Scientist: The most distinctive residue at this site is a tryptophan, in a strand it shares with two valines and a glutamate. The target is a bacterial glyoxalase: MPNLNGLLEAGLFVGNLSRARDFYERIIGLEKLKESEAGCVFIVAKGQLLLLISDQKARVPSRTPGGEVPPCVSGAGGTLGAGHMAFAVSEADLDRWRAHLESHGVEVLSEVVWEGGARSLYFRDPDGHLLELATPGLWGLDW

The starting minibinder is: SDFSVVIDYSSALLKEIMKFLKENGIPASIVIEKARGGDPNEYDIVIHPRNENEEKIEALLEFLEKLGLEVKIQ

Backbone model:
Amino acid sequence: MPNLNGLLEAGLFVGNLSRARDFYERIIGLEKLKESEAGCVFIVAKGQLLLLISDQKARVPSRTPGGEVPPCVSGAGGTLGAGHMAFAVSEADLDRWRAHLESHGVEVLSEVVWEGGARSLYFRDPDGHLLELATPGLWGLDW
Amino acid sequence: SDFSVVIDYSSALLKEIMKFLKENGIPASIVIEKARGGDPNEYDIVIHPRNENEEKIEALLEFLEKLGLEVKIQ
């Protein structure tokens, strides 16, 4: 079997790109790599990207010098509903993250303590995507 | 055998509950979410024990009551 080297990028569809960009850059603190009217690319960690994709552009193919990139969402049968994204954080930082989110008017919807002792905080971005900050031990993984 | 309590959330209280579960060998998950009514700073803590040992579950109930928590069994 050929190998994959990792998960390079994940996308979130957004209705208001400027608002979403400000949220991920200023509140989540991600470094912006690229920006256009169609979307925004953030660095989450080495080799890991988060793409914000404009709803207006998600159903439209993108043209490049090398050809056409298909639309992110196919036809009328595709979905643009709210998605889910989890970020890895340290155990020591989770309570600090809660305080930080609340100080910026971001409501923490719930916290889950998993059987292994890993903890997750859940909140929403401006477009209603469910965001999660997860501590080590989730899925038996360390970080 | 789920447990539900309505409290002012604090990380110290959560850590006490987590410590008790670990020290007594009670595998469980915990969900902390905003209480549906009343004070917007109130949270429900829902404990989902996987352990069916009646003595351990009774000890958990006694511990929660000693913390001053109102326990509801779901």
């Amino acid at each position: 079997m050929p190998n994959l080297n990792g998960l390079l990028e994940a996308g979130l569809f957004v209705g208001n790109l400027s608002r979403a960009r400000d949220f991920y850059e200023r509140i989540i603190g991600l470094e912006k790599l690229k920006e256009s009217e169609a979307g925004c690319v953030f660095i989450v960690a080495k080799g890991q990207l988060l793409l914000l994709i404009s709803d207006q552009k998600a159903r439209v193919p993108s043209r490049t010098p090398g050809g056409e990139v298909p639309p992110c969402v196919s036809g009328a049968g595709g979905t643009l509903g709210a998605g889910h994204m989890a970020f890895a954080v340290s155990e020591a930082d989770l309570d600090r993250w809660r305080a930080h989110l609340e100080s910026h008017g971001v409501e923490v919807l719930s916290e889950v303590v998993w059987e292994g002792g890993a903890r997750s905080l859940y909140f929403r971005d401006p477009d209603g995507h469910l965001l999660e900050l997860a501590t080590p031990g989730l899925w038996g993984l360390d970080w | 055998s789920d447990f539900s309590v309505v409290i002012d959330y604090s990380s110290a209280l959560l850590k006490e509950i987590m410590k008790f579960l670990k020290e007594n060998g009670i595998p469980a998950s915990i969900v902390i979410e905003k209480a549906r009514g009343g004070d917007p700073n109130e949270y429900d803590i829902v404990i989902h024990p996987r352990n069916e040992n009646e003595e351990k579950i009774e000890a958990l109930l006694e511990f929660l009551e000693k913390l001053g928590l109102e326990v509801k069994i779901q």

How do they meet?

Colleague: The binder's second strand pairs with the target strand bearing Trp114, while its first helix lies against Val113 and Arg119. Residues numbered above 74 are the target's. Every structure and binding effect here is computed, not measured. Each variant is compared with the template, the best design so far.

Scientist: What about glutamate in place of Leu14 in that helix, with alanine in place of Ser29 and leucine in place of Glu33 in that strand?

Colleague: The calculation strongly disfavors it, and finds no reliable pose. Leu14 packs on the target's Val113, where a carboxylate may be costly to bury, but the three mutations cannot be separated.

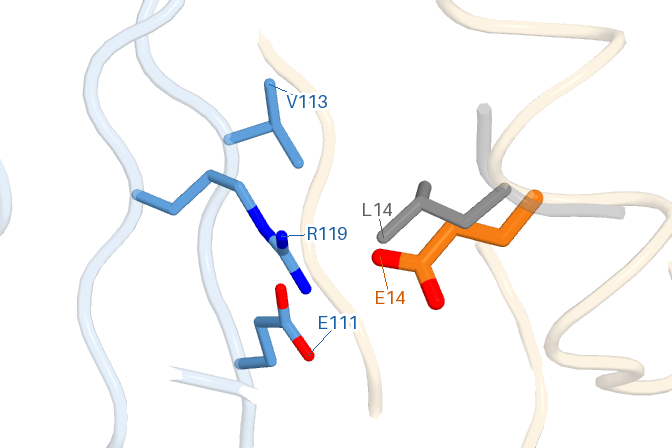
Glutamate in place of Leu14, overlaid on the template's pose near Glu111, Val113 and Arg119, with old side chains gray, new orange and target residues blue. Each close-up shows one of several predicted models, with close polar atoms joined by dashes; a bond that most other predictions lack is treated as absent in the text.

Scientist: And glutamine in place of Ala28, with methionine in place of Ile32, both in the strand?

Colleague: The predicted effect is strongly negative, with the docking uncertain. Ile32 packs on the target's Glu111 and shares a backbone hydrogen bond with it. Losing a branched, strand-friendly side chain might loosen that pairing.

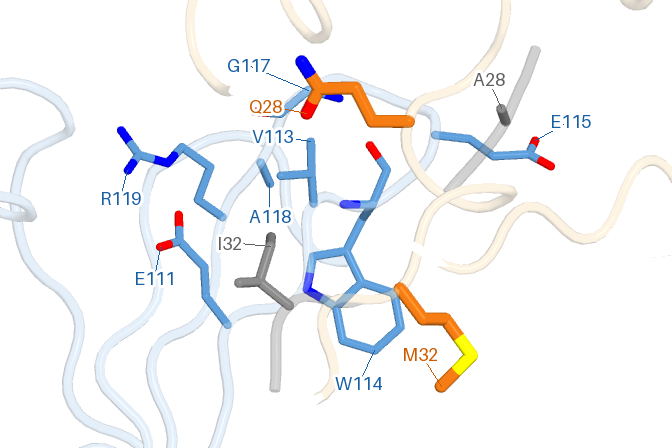
Methionine in place of Ile32 and glutamine in place of Ala28, overlaid on the template's pose near Glu111, Val113 and Trp114.

Scientist: Leucine in place of the loop residue Tyr9, and phenylalanine in place of Glu33?

Colleague: That is disfavored, and no dependable pose emerges. Tyr9 packs on the target's Arg98 and hydrogen-bonds to Glu111, a bond leucine's side chain cannot make. Glu33's packing on Ser110 is also at stake.

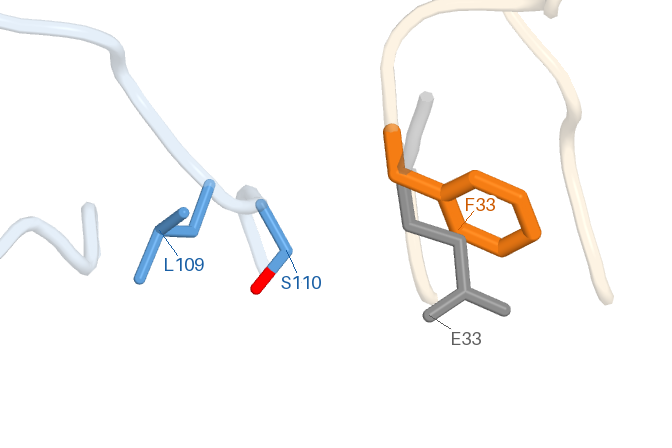
Phenylalanine in place of Glu33, near Leu109 and Ser110.

Scientist: Suppose we take leucine in place of Met18 in the helix, methionine in place of Ile30 in the strand, and alanine in place of Ile32.

Colleague: The predicted effect is negative, and the pose is unresolved. All three original residues pack on the target: Met18 on Val113 and Arg119, Ile30 on Val113, Ile32 on Glu111. Alanine in particular could leave a gap.

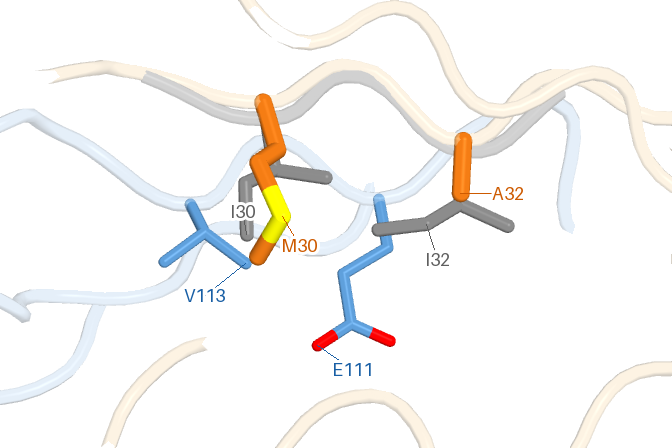
Alanine in place of Ile32 and methionine in place of Ile30, near Glu111 and Val113.

Scientist: What of methionine in place of Ile30 with arginine in place of Lys34, further along the strand?

Colleague: The calculation favors it, and it becomes the template. Met30 keeps the backbone bond and packing with the target's Val113. Arg34 forms a salt bridge with Glu107, which lysine only grazed, and the binder's Ser29 now packs on Trp114. Arginine's reach may help, though neither mutation is isolated.

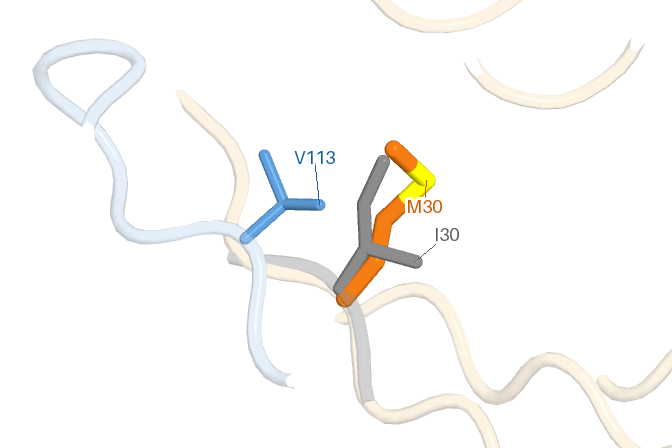
Methionine in place of Ile30, beside Val113.

Scientist: Valine in place of Leu14, and glutamine in place of Glu33?

Colleague: This variant is disfavored. Gln33 still packs on the target's Ser110, but the shorter Val14 hardly reaches Val113. Lost hydrophobic contact is a plausible cause.

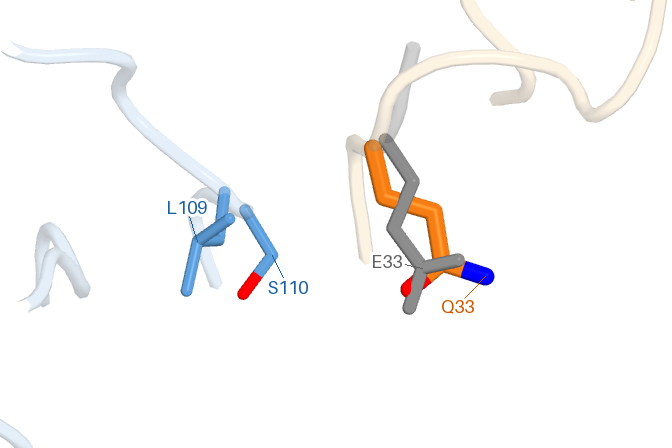
Glutamine in place of Glu33, near Leu109 and Ser110.

Scientist: Histidine in place of Lys15 in the helix, plus lysine in place of Pro27 and tyrosine in place of Glu52 in loops?

Colleague: The predicted effect is large and negative. Lys15's salt bridge with the target's Asp95 disappears, probably because histidine is shorter and mostly neutral. The loop positions make little or no contact, before or after.

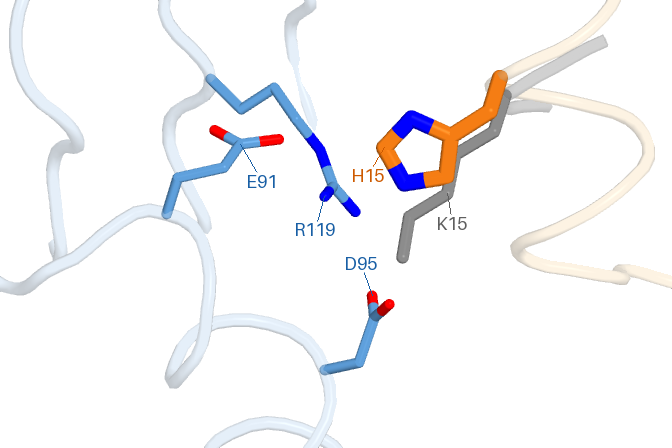
Histidine in place of Lys15, near Glu91, Asp95 and Arg119.

Scientist: Consider tryptophan in place of Leu14, aspartate in place of Met18, phenylalanine in place of Ser29 and valine in place of Met30.

Colleague: It is heavily disfavored, with no trustworthy pose. The template's residues 14, 18 and 30 all pack on the target's Val113, and Ser29 on Trp114. Adding bulk and charge there while shortening Met30 could spoil the fit.

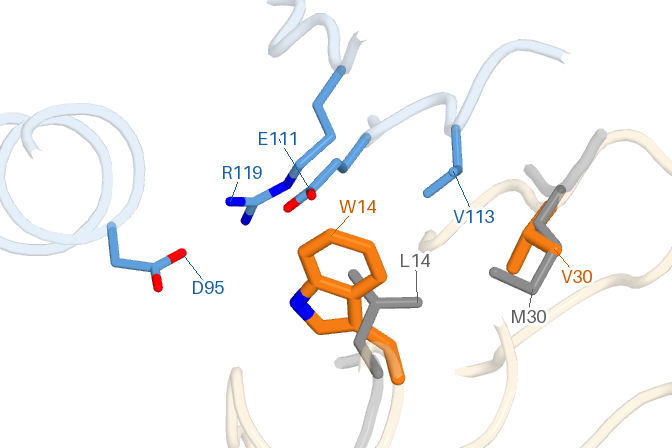
Tryptophan in place of Leu14 and valine in place of Met30, near Glu111, Val113 and Arg119.

Scientist: Methionine in place of Ala28, and leucine in place of Met30?

Colleague: The calculation comes down hard against it and cannot place the binder confidently. Leucine may fit the target's Val113 less well than flexible methionine, or position 28 may lack room, since both enlargements there belong to disfavored variants.

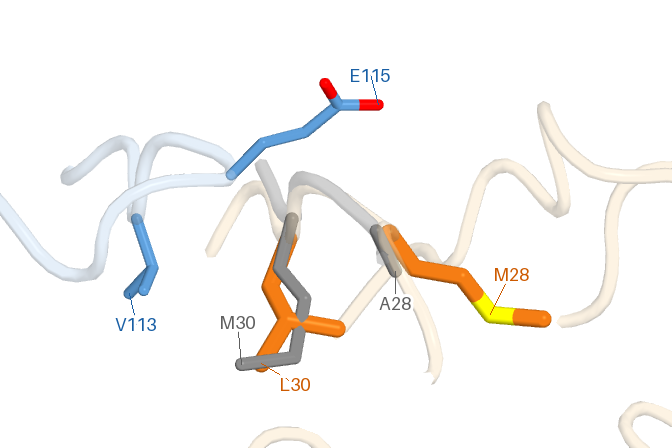
Leucine in place of Met30 and methionine in place of Ala28, near Val113 and Glu115.

Scientist: How about phenylalanine in place of Leu14 and tyrosine in place of Lys15?

Colleague: Strongly disfavored, and the pose is in doubt. Tyrosine cannot supply the charge for the target's Asp95, and a rigid ring at 14 might crowd Val113.

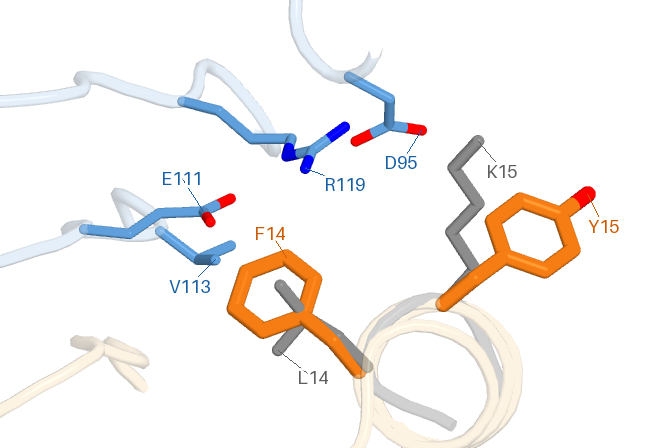
Tyrosine in place of Lys15 and phenylalanine in place of Leu14, overlaid on the template's pose near Asp95, Val113 and Arg119.

Scientist: Lysine in place of Ser11 and isoleucine in place of Met18 in the helix, with histidine in place of Val31 in the strand?

Colleague: The predicted effect is sharply negative, with no settled pose. Ser11 and Val31 only skim the target, whereas Met18 spans Val113 and Arg119. Branched isoleucine may not match that reach.

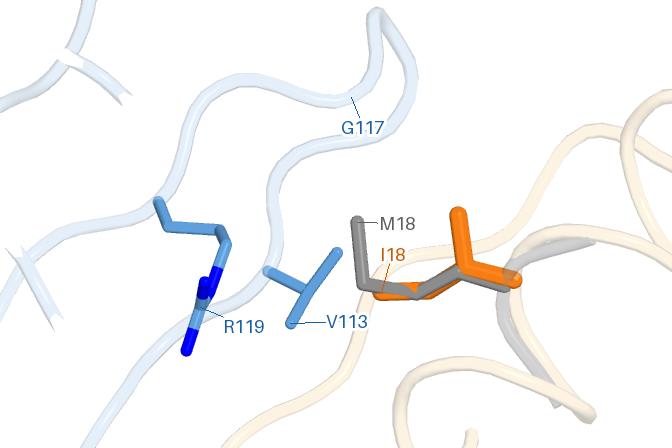
Isoleucine in place of Met18, overlaid on the template's pose near Val113, Gly117 and Arg119.

Scientist: Take arginine in place of Ser11, tryptophan in place of Met30, histidine in place of Val31 and lysine in place of Arg34.

Colleague: That is disfavored by a wide margin, and the docking is unreliable. Tryptophan could be too bulky against the target's Val113, and the arginine that bridges to Glu107 is gone.

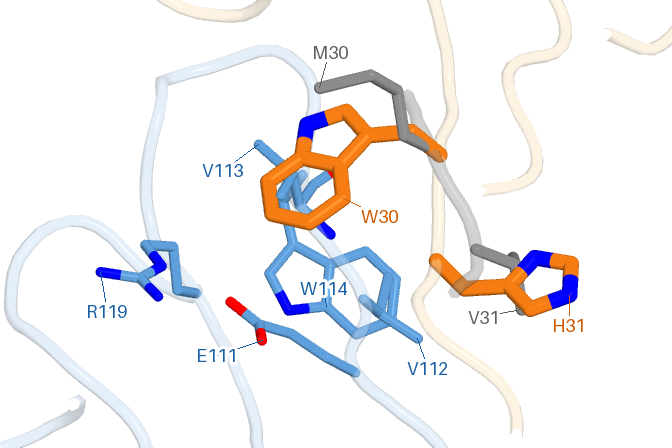
Tryptophan in place of Met30 and histidine in place of Val31, overlaid on the template's pose near Val112, Val113 and Trp114.

Scientist: Valine in place of Leu14 and lysine in place of Arg34, with threonine in place of Tyr43 and valine in place of Ile47 in the third strand?

Colleague: The calculation strongly disfavors it. Lys34 loses the salt bridge to the target's Glu107, Val14 only brushes Val113, and Thr43 gives up faint contact with Arg98 and Glu102. Position 47 stays off the interface. This fits a preference for arginine at 34 without isolating it.

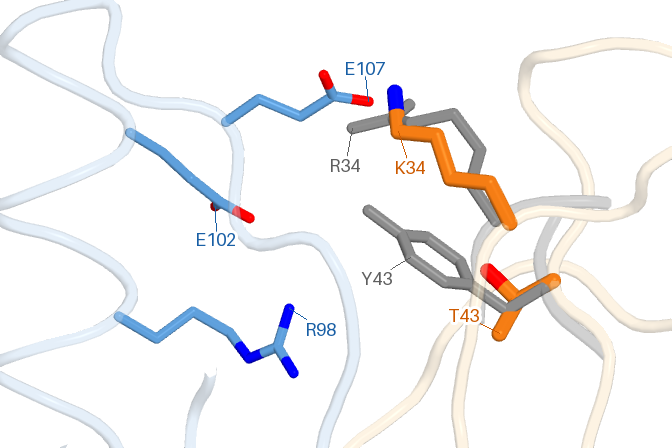
Lysine in place of Arg34 and threonine in place of Tyr43, near Arg98, Glu102 and Glu107.

Scientist: Threonine in place of Ile7 in the first strand, aspartate in place of Gly25 in a loop, and threonine in place of His48 in the third strand?

Colleague: The predicted effect is positive, making this the template. None of these positions steadily touches the target, before or after, and Ser29 stops packing on Trp114. The contacts do not explain the gain.

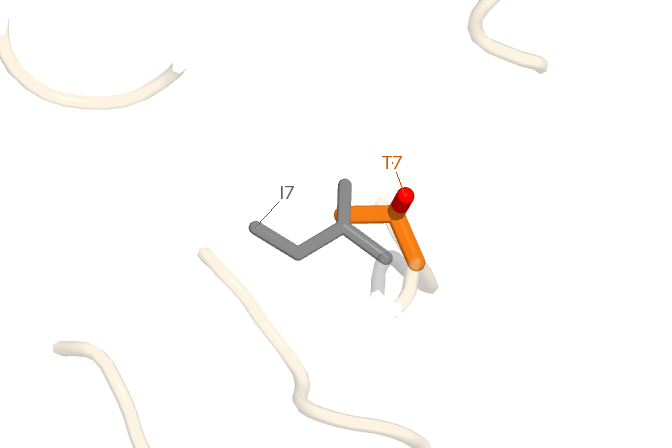
Threonine in place of Ile7, with no target residue close enough to show.

Scientist: What about arginine in place of Ser11, isoleucine in place of Leu14, arginine in place of Lys15 and threonine in place of Glu33?

Colleague: It is disfavored. Both arginines form salt bridges with the target's Asp95, Thr33 keeps the Ser110 contact, and Val31 packs on Val112, while position 14 makes only glancing contact either way. However, Met18 loses its packing on Arg119, which may outweigh the extra bridge.

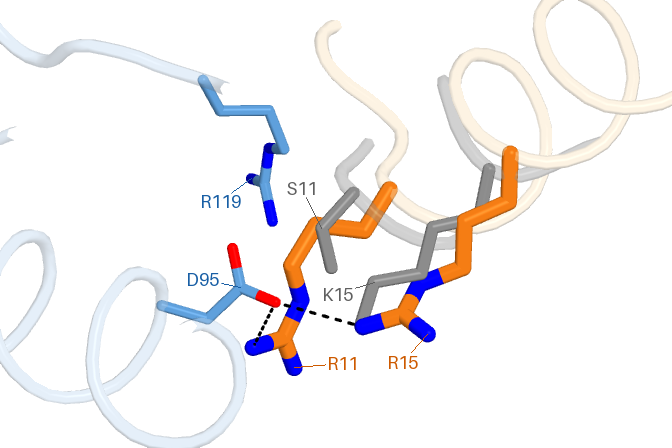
Arginine in place of both Lys15 and Ser11, near Asp95 and Arg119.

Scientist: And isoleucine in place of Leu14 and arginine in place of Lys19 in the helix, isoleucine in place of Ser29, and aspartate in place of the loop residue Asn53?

Colleague: This one is favored and takes over as the template. Both isoleucines touch the target only lightly, and positions 19 and 53 make no steady contact. The binder's Val31 gains packing on Val112. Branched Ile29 may steady the strand, but that is an inference.

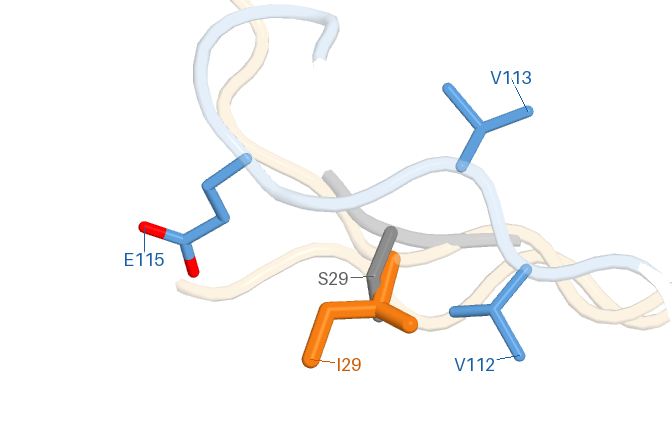
Isoleucine in place of Ser29, near Val112, Val113 and Glu115.

Scientist: Glycine in place of Ser1 at the terminus, valine in place of Ile14 and histidine in place of Lys15?

Colleague: The predicted effect is negative. His15 offers the target's Asp95 a hydrogen bond instead of a salt bridge, probably a poorer exchange, and Met18 loses packing on Gly117. Contacts at 1 and 14 are unchanged.

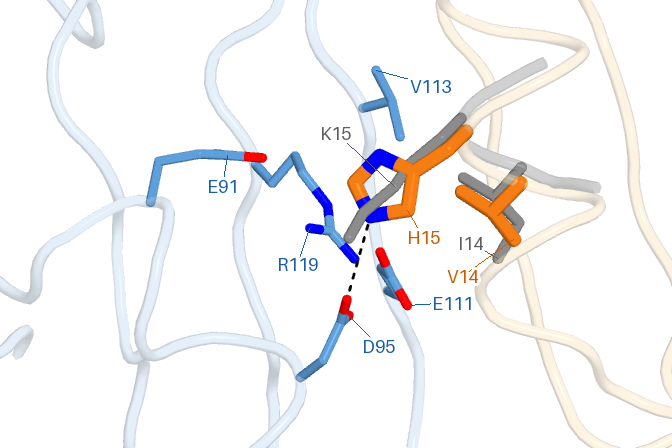
Histidine in place of Lys15 and valine in place of Ile14, near Asp95, Val113 and Arg119.

Scientist: Valine in place of Tyr43, with isoleucine in place of Ala59 and lysine in place of Leu67 in the second helix?

Colleague: The calculation is essentially indifferent, so the template stays. The helix positions are off the interface. Tyr43's faint contacts vanish, as does a hydrogen bond from Tyr9 to the target's Arg98, so these seem dispensable here.

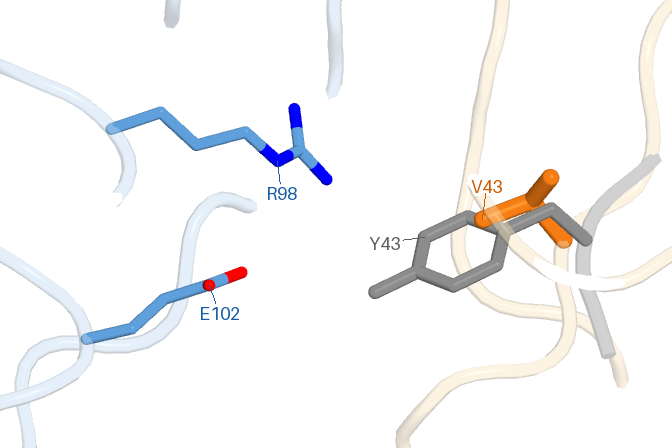
Valine in place of Tyr43, near Arg98 and Glu102.

Scientist: Arginine in place of Tyr9, glutamate in place of Pro27, histidine in place of Ile32 and glutamine in place of the loop residue Arg50?

Colleague: Strongly disfavored, with no credible pose. The variant replaces two partners of the target's Glu111, Tyr9 and Ile32, and removes Arg50's salt bridge to Glu115. Arg9 might also repel Arg98.

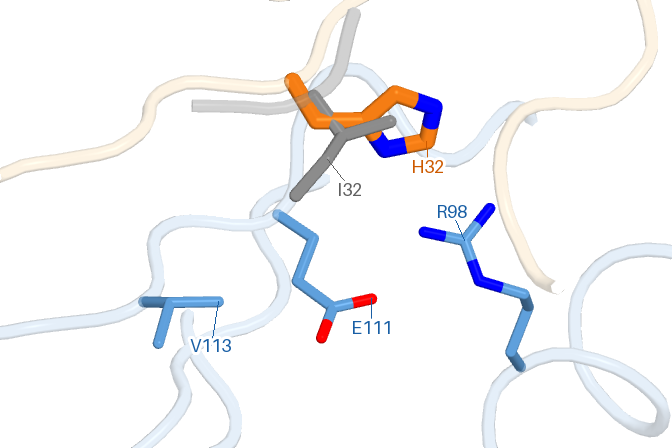
Histidine in place of Ile32, near Arg98, Glu111 and Val113.

Scientist: Which design comes out best?

Colleague: The template carrying Thr7, Ile14, Arg19, Asp25, Ile29, Met30, Arg34, Thr48 and Asp53. Its modelled interface is confident, and the calculation strongly favors it over the start: SDFSVVTDYSSALIKEIMRFLKENDIPAIMVIERARGGDPNEYDIVITPRNEDEEKIEALLEFLEKLGLEVKIQ

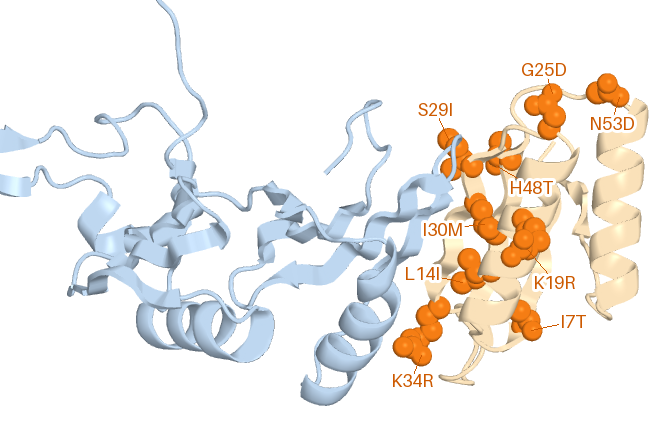
The final complex, target pale blue and binder pale orange, with side chains that differ from the start as orange spheres.

Scientist: So what does this target want from a binder?

Colleague: The predictions favor a paired strand, with Met30 and Ile32 making backbone bonds and packing against the target's Val113 and Glu111, Val31 on Val112, and Glu33 on Ser110. They favor flexible Met18 over Val113, Gly117 and Arg119, and Tyr9's ring and hydroxyl at Arg98 and Glu111. Around that core, long positive side chains meet the target's acids: Lys15 at Asp95, Arg34 at Glu107 and Arg50 at Glu115. Steady packing on Trp114 appears optional.

They lean toward leucine or isoleucine at 14, and against charge or bulky rings around Val113, enlarging Ala28, replacing Ile32 or giving up those salt bridges. Since the mutations come in groups, each preference remains an inference.